Designing a minibinder against a helical face of PPP5C

The binder covered a largely helical face of PPP5C, a protein phosphatase, where exposed aromatic and aliphatic side chains lie among charged ones. The target sequence came from Ecdysozoa, and the binder was an 89-residue miniprotein. All structures and binding effects described here come from calculation, with none measured in an experiment.

Target sequence: MTTPVREEDKKRAEEFKQQANKHFQEEHYNYAIECYTKAIEIDPSNAVYYANRSIANLRLESFGYALEDASKSIEIDRTYLKAYYRRAAAYMALGKFKFALKDYEAVS

Starting binder: LKKKLKKLKPKAKKYKKKIKKLQRIIFRVFLDAPDDDDDDPDKNKKRKKLKAKKIKKNLKDLVIEQEKLKKGKKKKKKKKKKIKERKGK

Computed backbone of the complex, before any changes:
Amino acid sequence: MTTPVREEDKKRAEEFKQQANKHFQEEHYNYAIECYTKAIEIDPSNAVYYANRSIANLRLESFGYALEDASKSIEIDRTYLKAYYRRAAAYMALGKFKFALKDYEAVS
Amino acid sequence: LKKKLKKLKPKAKKYKKKIKKLQRIIFRVFLDAPDDDDDDPDKNKKRKKLKAKKIKKNLKDLVIEQEKLKKGKKKKKKKKKKIKERKGK
Repeated sequence: MTTPVREEDKKRAEEFKQQANKHFQEEHYNYAIECYTKAIEIDPSNAVYYANRSIANLRLESFGYALEDASKSIEIDRTYLKAYYRRAAAYMALGKFKFALKDYEAVS
Repeated sequence: LKKKLKKLKPKAKKYKKKIKKLQRIIFRVFLDAPDDDDDDPDKNKKRKKLKAKKIKKNLKDLVIEQEKLKKGKKKKKKKKKKIKERKGK
């Protein structure tokens, strides 16, 4: 259930992403995830927000959540190569090396 | 006889050690890939290509090591099931 995202709301979502990136750089991954989640609530069709939340979850060793977020990012944009790197990392951490290899081969 | 049994017991441990070591190396490279935020993809293209080959090879090695471990688990499971079936009611 999605409605078109207004340009003003897209700017707000980007501001939350920038705030989340700052928290990520400070290694405050829970705060980063909170801000990425707010960006997603505003613009749920942006593959970048999910991929960024995925790597924050990887840093927290929340590999199941990281897998879910990377998979959603790929569902939104199948050409977003960074999301395949994130899903491969999550698969690798979960011991699913065949799936990790498949995702890594998709980007090389 | 006991010498052989000791060798078999550490074999699964050795595979798990190899898997953990390779997993840590590859995971660090994924997390240490800030080129997601780099502005110059052409500058890093040659280095990315070289890293991609190494990561792919290490992932293939991980798949191989995991299959060795799975084969050992399958043999143990079949042996235990066979013993249970003979003892079962």

At the start, the binder's first helix laid Ile19, Ile26, Phe27 and Phe30 across target Phe97, Met92, Leu58 and Tyr85. Binder Leu31, in the following loop, reached target Ile55 and Arg59, and the second helix covered the stretch from target Gly95 to Ser108. Each step applied several binder swaps to the best design so far and was compared with it.

The first step made Q23M and A33K, and the predicted effect was positive. In the first helix, Gln23 had hydrogen-bonded to the backbone of target Met92 and touched Phe97. Methionine instead settled against target Ala89 and Met92, a nonpolar patch that plausibly suits it. In the loop, Lys33 only brushed the target, but binder Pro34 gained contact with target Asn21 and Asn52. Either swap could have been responsible, and both were kept.

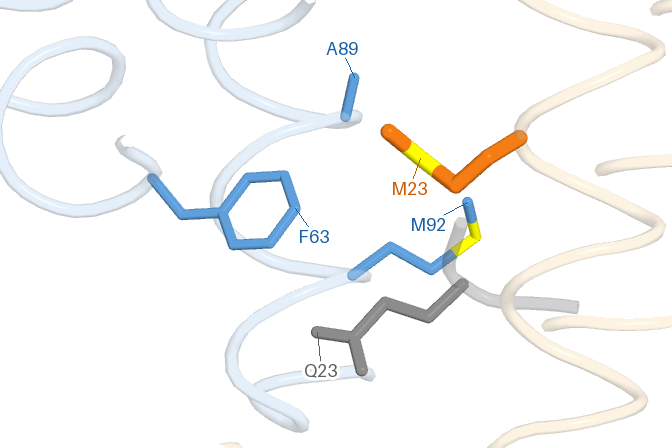
Q23M near target Phe63, Ala89 and Met92, with the old binder laid onto the new pose, the old side chain gray, the new one orange and target residues blue. In every panel, a dashed line is a polar contact in that particular model; the text goes by what most predictions agree on, which may be fewer bonds.

F30L, K48Q and K70D came next, with a negative predicted effect. Leu30 touched target Tyr85 as the phenylalanine had. In the second helix, Gln48 made new contacts with target Lys82 and Tyr85, while position 70 stayed clear of the target. These contacts did not explain the decline, and the swaps were dropped.

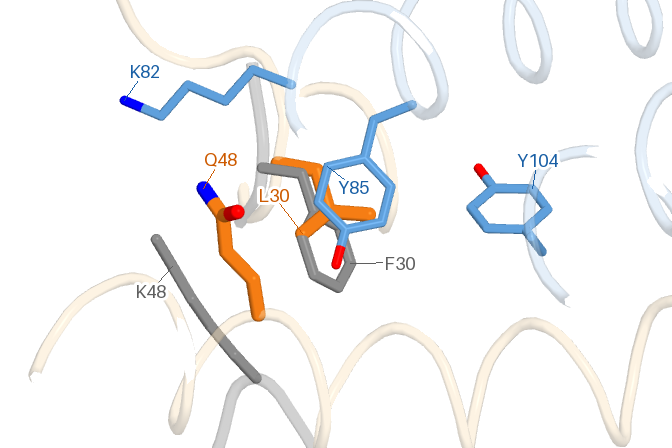
F30L and K48Q with target Lys82, Tyr85 and Tyr104.

For L31F, D32I and Q66A, the predicted effect was negative. The ring at loop position 31 rested on target Ile55, where leucine had rested on Arg86, and Ile32 only grazed target Arg59. Alanine at 66, in the second helix, could not keep glutamine's hydrogen bond to the backbone of target Gly95. Binder Met23 also left target Ala89 and Met92. These losses may have outweighed a new salt bridge from binder Asp35 to target Lys17.

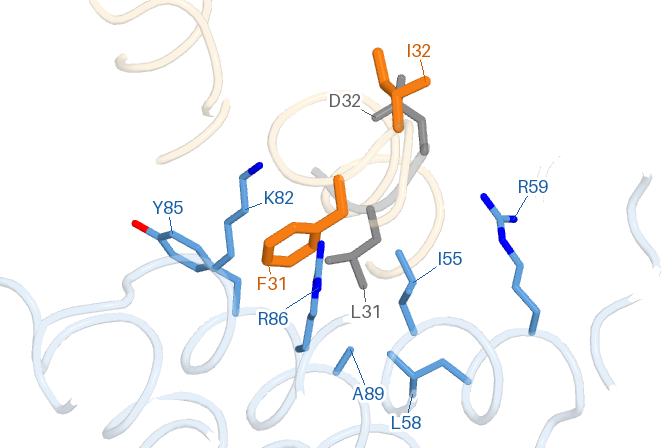
L31F and D32I near target Ile55, Arg59, Tyr85 and Arg86.

Swapping two lysines in the first helix, K4W and K9L, had a strongly negative predicted effect. Lys4 and Lys9 had only skimmed target Tyr65 and Leu94, respectively, and the variant could not be placed reliably on the target. Such faint contacts offered little explanation, although exposed hydrophobic groups might have changed how the binder folded.

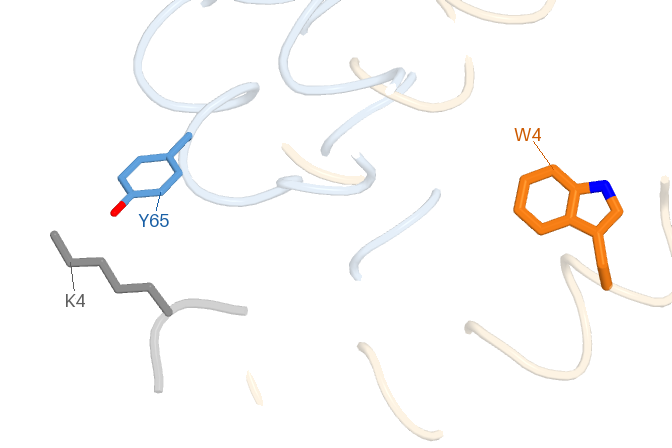
K4W beside target Tyr65, with the variant laid onto the earlier design's pose.

The predicted effect of K43E, K49L and I55V, all in the second helix, was positive. Glu43 stayed away from the target, and Leu49 came just within reach of target Val107. Valine, one carbon shorter than isoleucine, still met target Tyr104, whose ring gained binder Ala52 as a neighbor and lost Ile26. The smaller side chain may have let this helix sit closer, though its contribution was not isolated. All three swaps joined the best design so far.

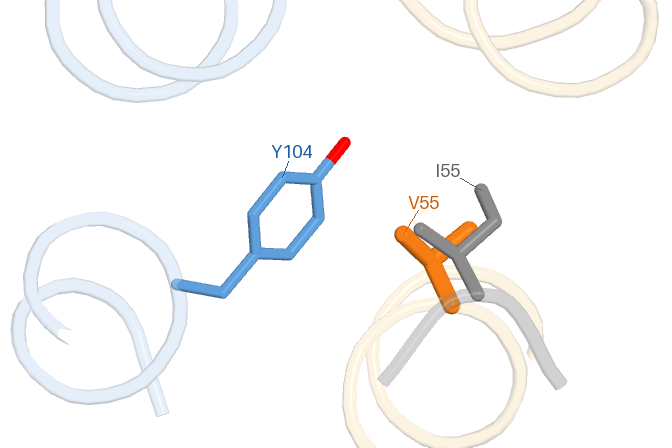
I55V beside target Tyr104.

With P34W and E67Q, the predicted effect was negative. Pro34 had nestled among target Asn21, Phe24 and Asn52, whereas the bulky tryptophan lay against Asn21 and Gln25. The loop also lost hydrogen bonds from binder Leu31 to target Arg59 and from binder Asp35 to target Asn52 and Tyr80, suggesting that proline had helped hold its shape. In the second helix, the neutral Gln67 gave up a faint contact with target Lys98.

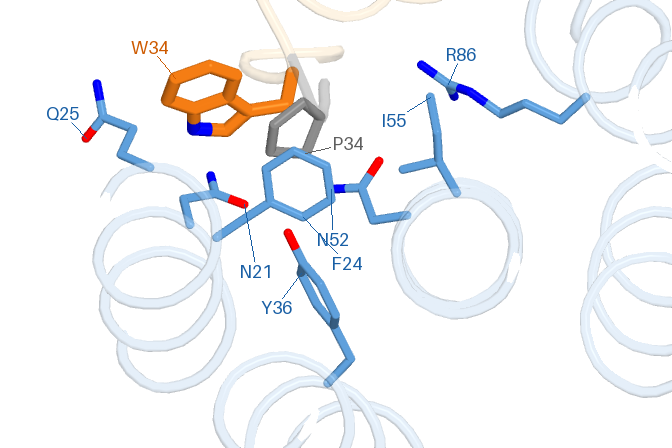
P34W near target Asn21, Phe24, Gln25 and Asn52.

Combining I26M, P34I and Q66W gave a large negative predicted effect. Met26 spread beyond target Met92 to Ala88, Ala89 and Tyr104, and Ile34 retained proline's neighbors. Yet the backbone hydrogen bonds of binder Leu31 and Asp35 disappeared, and Trp66 touched target Phe97 without bonding to Gly95. The added nonpolar contact apparently could not make up for the lost polar anchors.

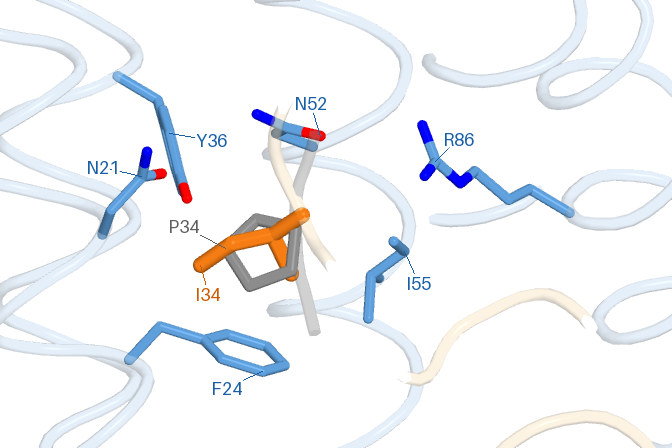
P34I near target Asn21, Phe24 and Asn52.

L1W, L49R and K56N together had a negative predicted effect. At the binder's tip, Trp1 found target Phe63 and Ala93, while Arg49 made only glancing contacts. Asn56 touched target Leu101, Tyr104 and Glu105 and hydrogen-bonded to Ser108, but lacked lysine's positive charge beside the glutamate. That change, or binder Ala52 parting from target Tyr104, may have mattered, but the contacts gave no clear answer.

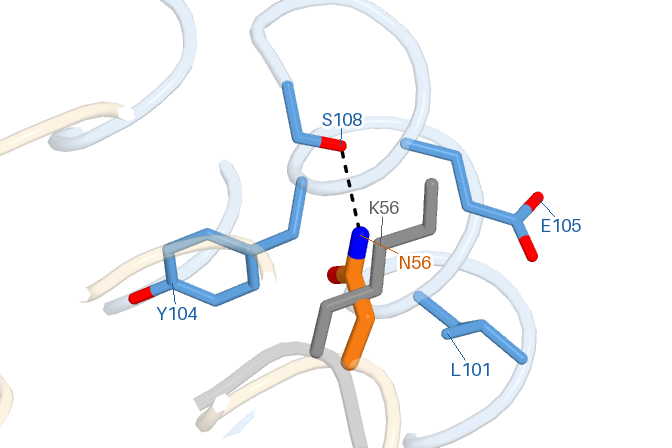
K56N with target Leu101, Tyr104, Glu105 and Ser108.

When F27V and L59K were tried, the predicted effect was strongly negative. Phe27, in the first helix, had leaned on target Leu58 and Arg59. Binder Leu59, in the second, had filled a hydrophobic hollow lined by target Met92, Phe97, Ala100, Leu101 and Tyr104. No dependable binding arrangement emerged for the variant. Burying a charge in that hollow would be costly, and valine lacks phenylalanine's reach, so either swap could have contributed.

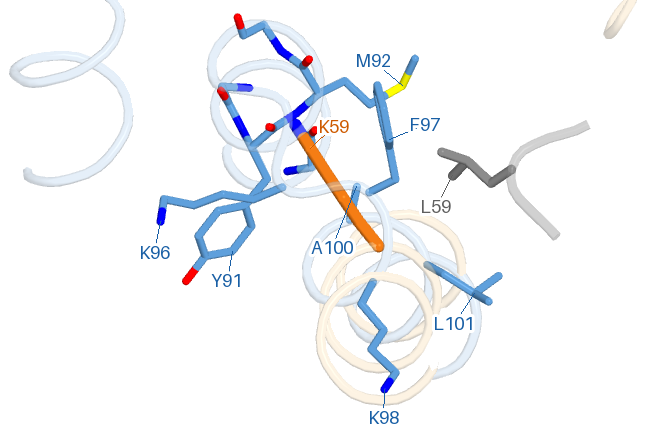
L59K near target Met92, Phe97, Ala100 and Leu101, with the variant laid onto the earlier design's pose.

The step with L1M, D36N and V55T produced a large negative predicted effect. Position 1 remained off the target. In the loop, Asp36 had hydrogen-bonded to target Gln18, which asparagine merely approached. Thr55 still met target Tyr104 but brought a hydroxyl where valine had offered a methyl, probably a poorer match for the ring. Binder Ala52 lost that tyrosine, and binder Leu31 lost its hydrogen bond to target Arg59.

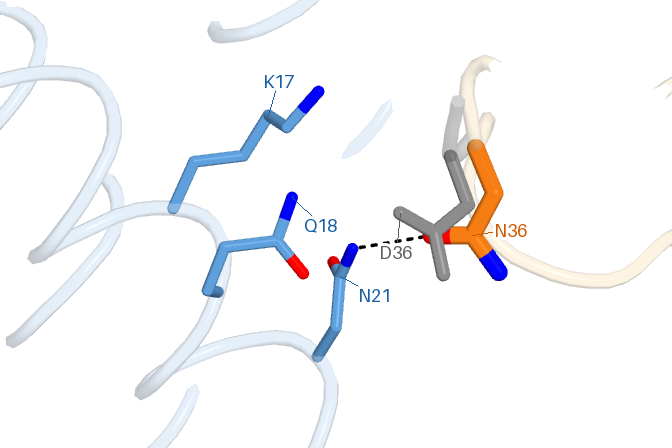
D36N near target Lys17, Gln18 and Asn21.

L31R and K60T followed, and their predicted effect was negative. Leu31 had sat against target Ile55 and Arg86, with its backbone bonded to Arg59. Arginine made no lasting contact, perhaps repelled by those target arginines, and binder Asp32 instead formed a salt bridge with Arg86. In the second helix, the shorter Thr60 scarcely reached target Leu101, which lysine had lain against.

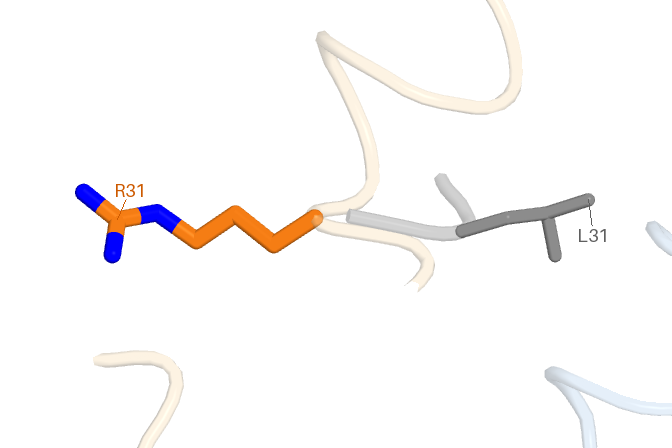
L31R, with the old binder laid onto the new pose and no target residue close enough to be drawn.

For L31M, K33R and L62R, the predicted effect was negative and large. The variant's position on the target was too uncertain for new contacts to be read. Leu31 had anchored the loop, Lys33 had touched the target only lightly, and Leu62 had covered target Phe97 from the second helix. A charge on that nonpolar surface was a plausible cause, though the milder loop swaps could not be excluded.

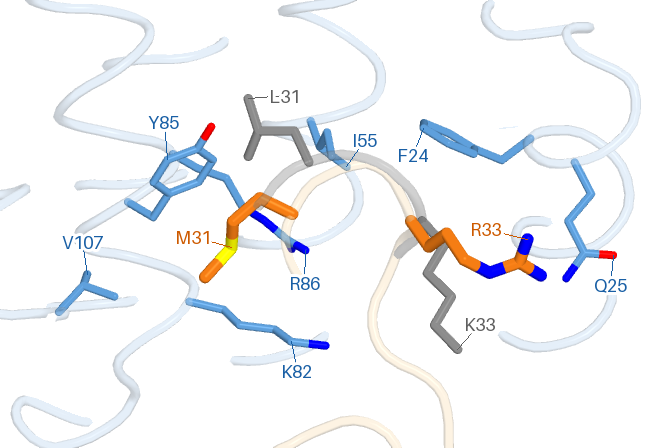
L31M and K33R near target Phe24, Ile55, Tyr85 and Arg86.

Y15Q, F30L and D37G had a positive predicted effect. Gln15 gave up tyrosine's contact with target Phe97. Position 30 moved from target Tyr85 to Tyr104, and binder Leu31 took up Tyr85. Glycine at loop position 37 removed a salt bridge with target Lys17, but also a likely repulsion from target Glu14, and the backbone of binder Lys33 gained a hydrogen bond to target Arg86. All three were carried forward. F30L had earlier been part of an unfavorable set, so its value may depend on context, or its companions may have driven the gain.

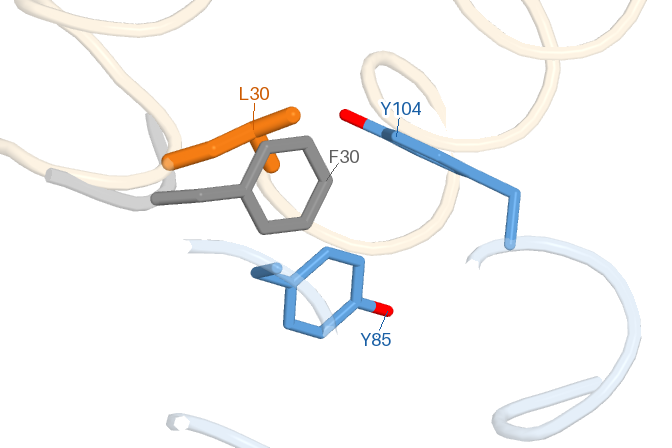
F30L with target Tyr85 and Tyr104.

Changing two charges in the second helix, K56D and E67A, had a strongly negative predicted effect. Lys56 had lain along target Tyr104 and Glu105 and hydrogen-bonded to Ser108, while Glu67 had formed a salt bridge with target Lys98. The variant had no trustworthy modelled placement, plausibly because aspartate put a like charge beside Glu105 while alanine removed the bridge.

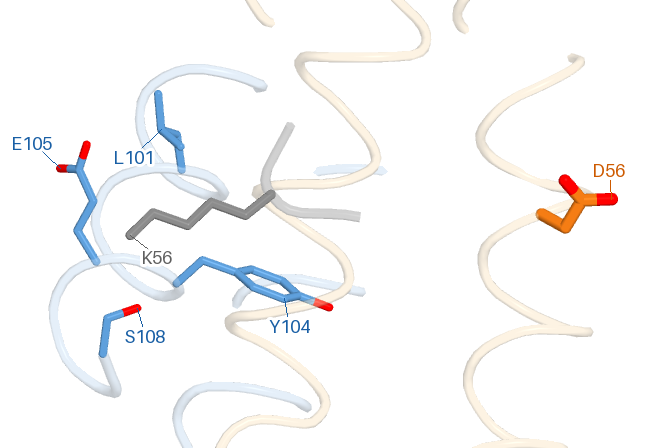
K56D near target Tyr104, Glu105 and Ser108, with the variant laid onto the earlier design's pose.

The predicted effect of L31E, P34A and L59A was strongly negative. Glu31 lost leucine's hold on the target despite the arginines nearby, so opposite charge did not appear to substitute for nonpolar contact. Of proline's neighbors, Ala34 kept only target Phe24. Ala59 still touched target Leu101 and Tyr104 but no longer reached Met92, Phe97 or Ala100, probably leaving the hollow underfilled.

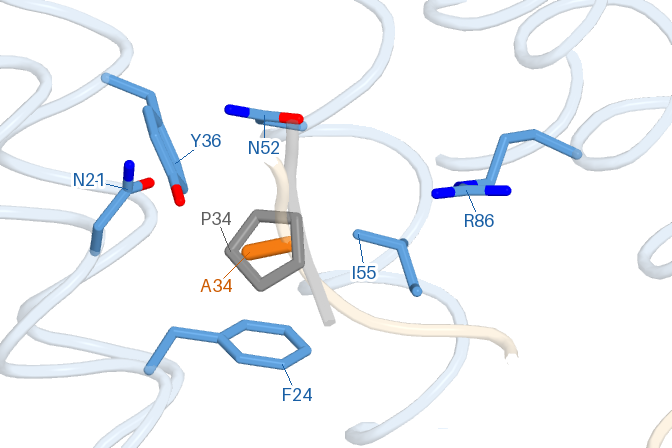
P34A near target Asn21, Phe24 and Asn52.

D35E, D36N and V55I brought a large negative predicted effect. The longer Glu35 kept the salt bridge to target Lys82 but lost the hydrogen bond to Tyr80. Asn36 only brushed target Asn21, and Ile55 still met target Tyr104. Binder Leu31 lost its links to target Ile55 and Arg59, suggesting that even conservative swaps could shift the loop. D36N had now appeared in two strongly unfavorable steps, though never alone.

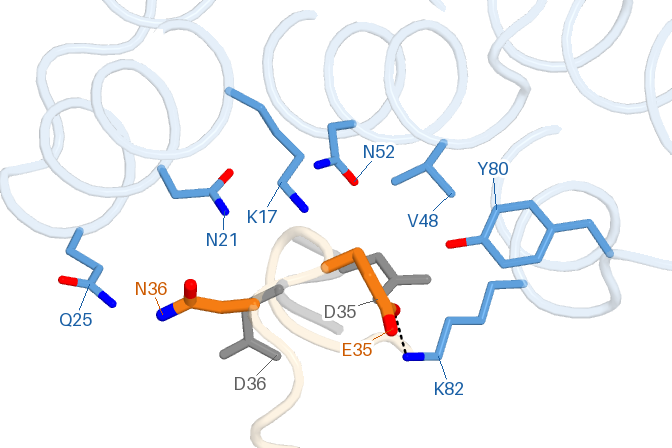
D35E and D36N near target Asn21, Asn52, Tyr80 and Lys82.

The best design overall carried Y15Q, Q23M, F30L, A33K, D37G, K43E, K49L and I55V. It was predicted to be far better than the starting binder, and its interface was modelled with confidence.

Final binder: LKKKLKKLKPKAKKQKKKIKKLMRIIFRVLLDKPDDGDDDPDENKKRKLLKAKKVKKNLKDLVIEQEKLKKGKKKKKKKKKKIKERKGK

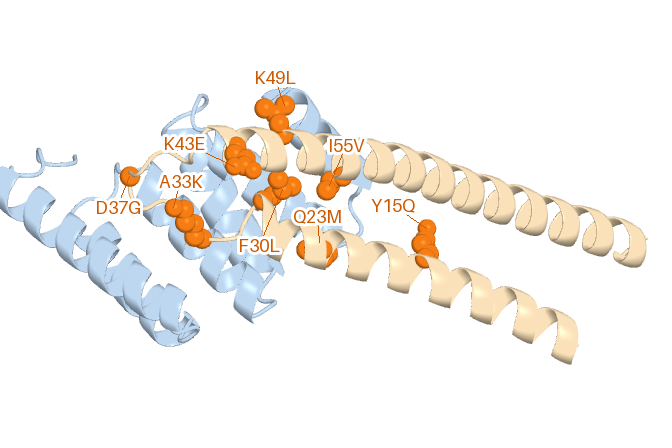
The whole final complex, with the target pale blue, the binder pale orange and side chains that differ from the start shown as orange spheres.

Since swaps were always tried in groups, preferences at single positions remain inferences. The predictions favor nonpolar cover over target Met92, Phe97 and Tyr104, with binder Leu59 filling the hollow and Ile19, Leu22, Met23, Ile26, Leu30, Val55, Leu62 and Val63 around it. They also favor keeping binder Phe27 against target Leu58. In the loop, they favor leucine at 31 with its backbone bonded to target Arg59, proline at 34 against target Phe24, and aspartate at 35 linking target Asn52, Tyr80 and Lys82. At the edges, they favor binder Lys56 near target Glu105 and Ser108, Gln66 bonded to target Gly95, and Glu67 paired with target Lys98. They argue against charges at binder positions 31, 59 and 62, an acid at 56, a small side chain at 59, replacing Pro34, and gaining nonpolar contact at the cost of the loop's hydrogen bonds.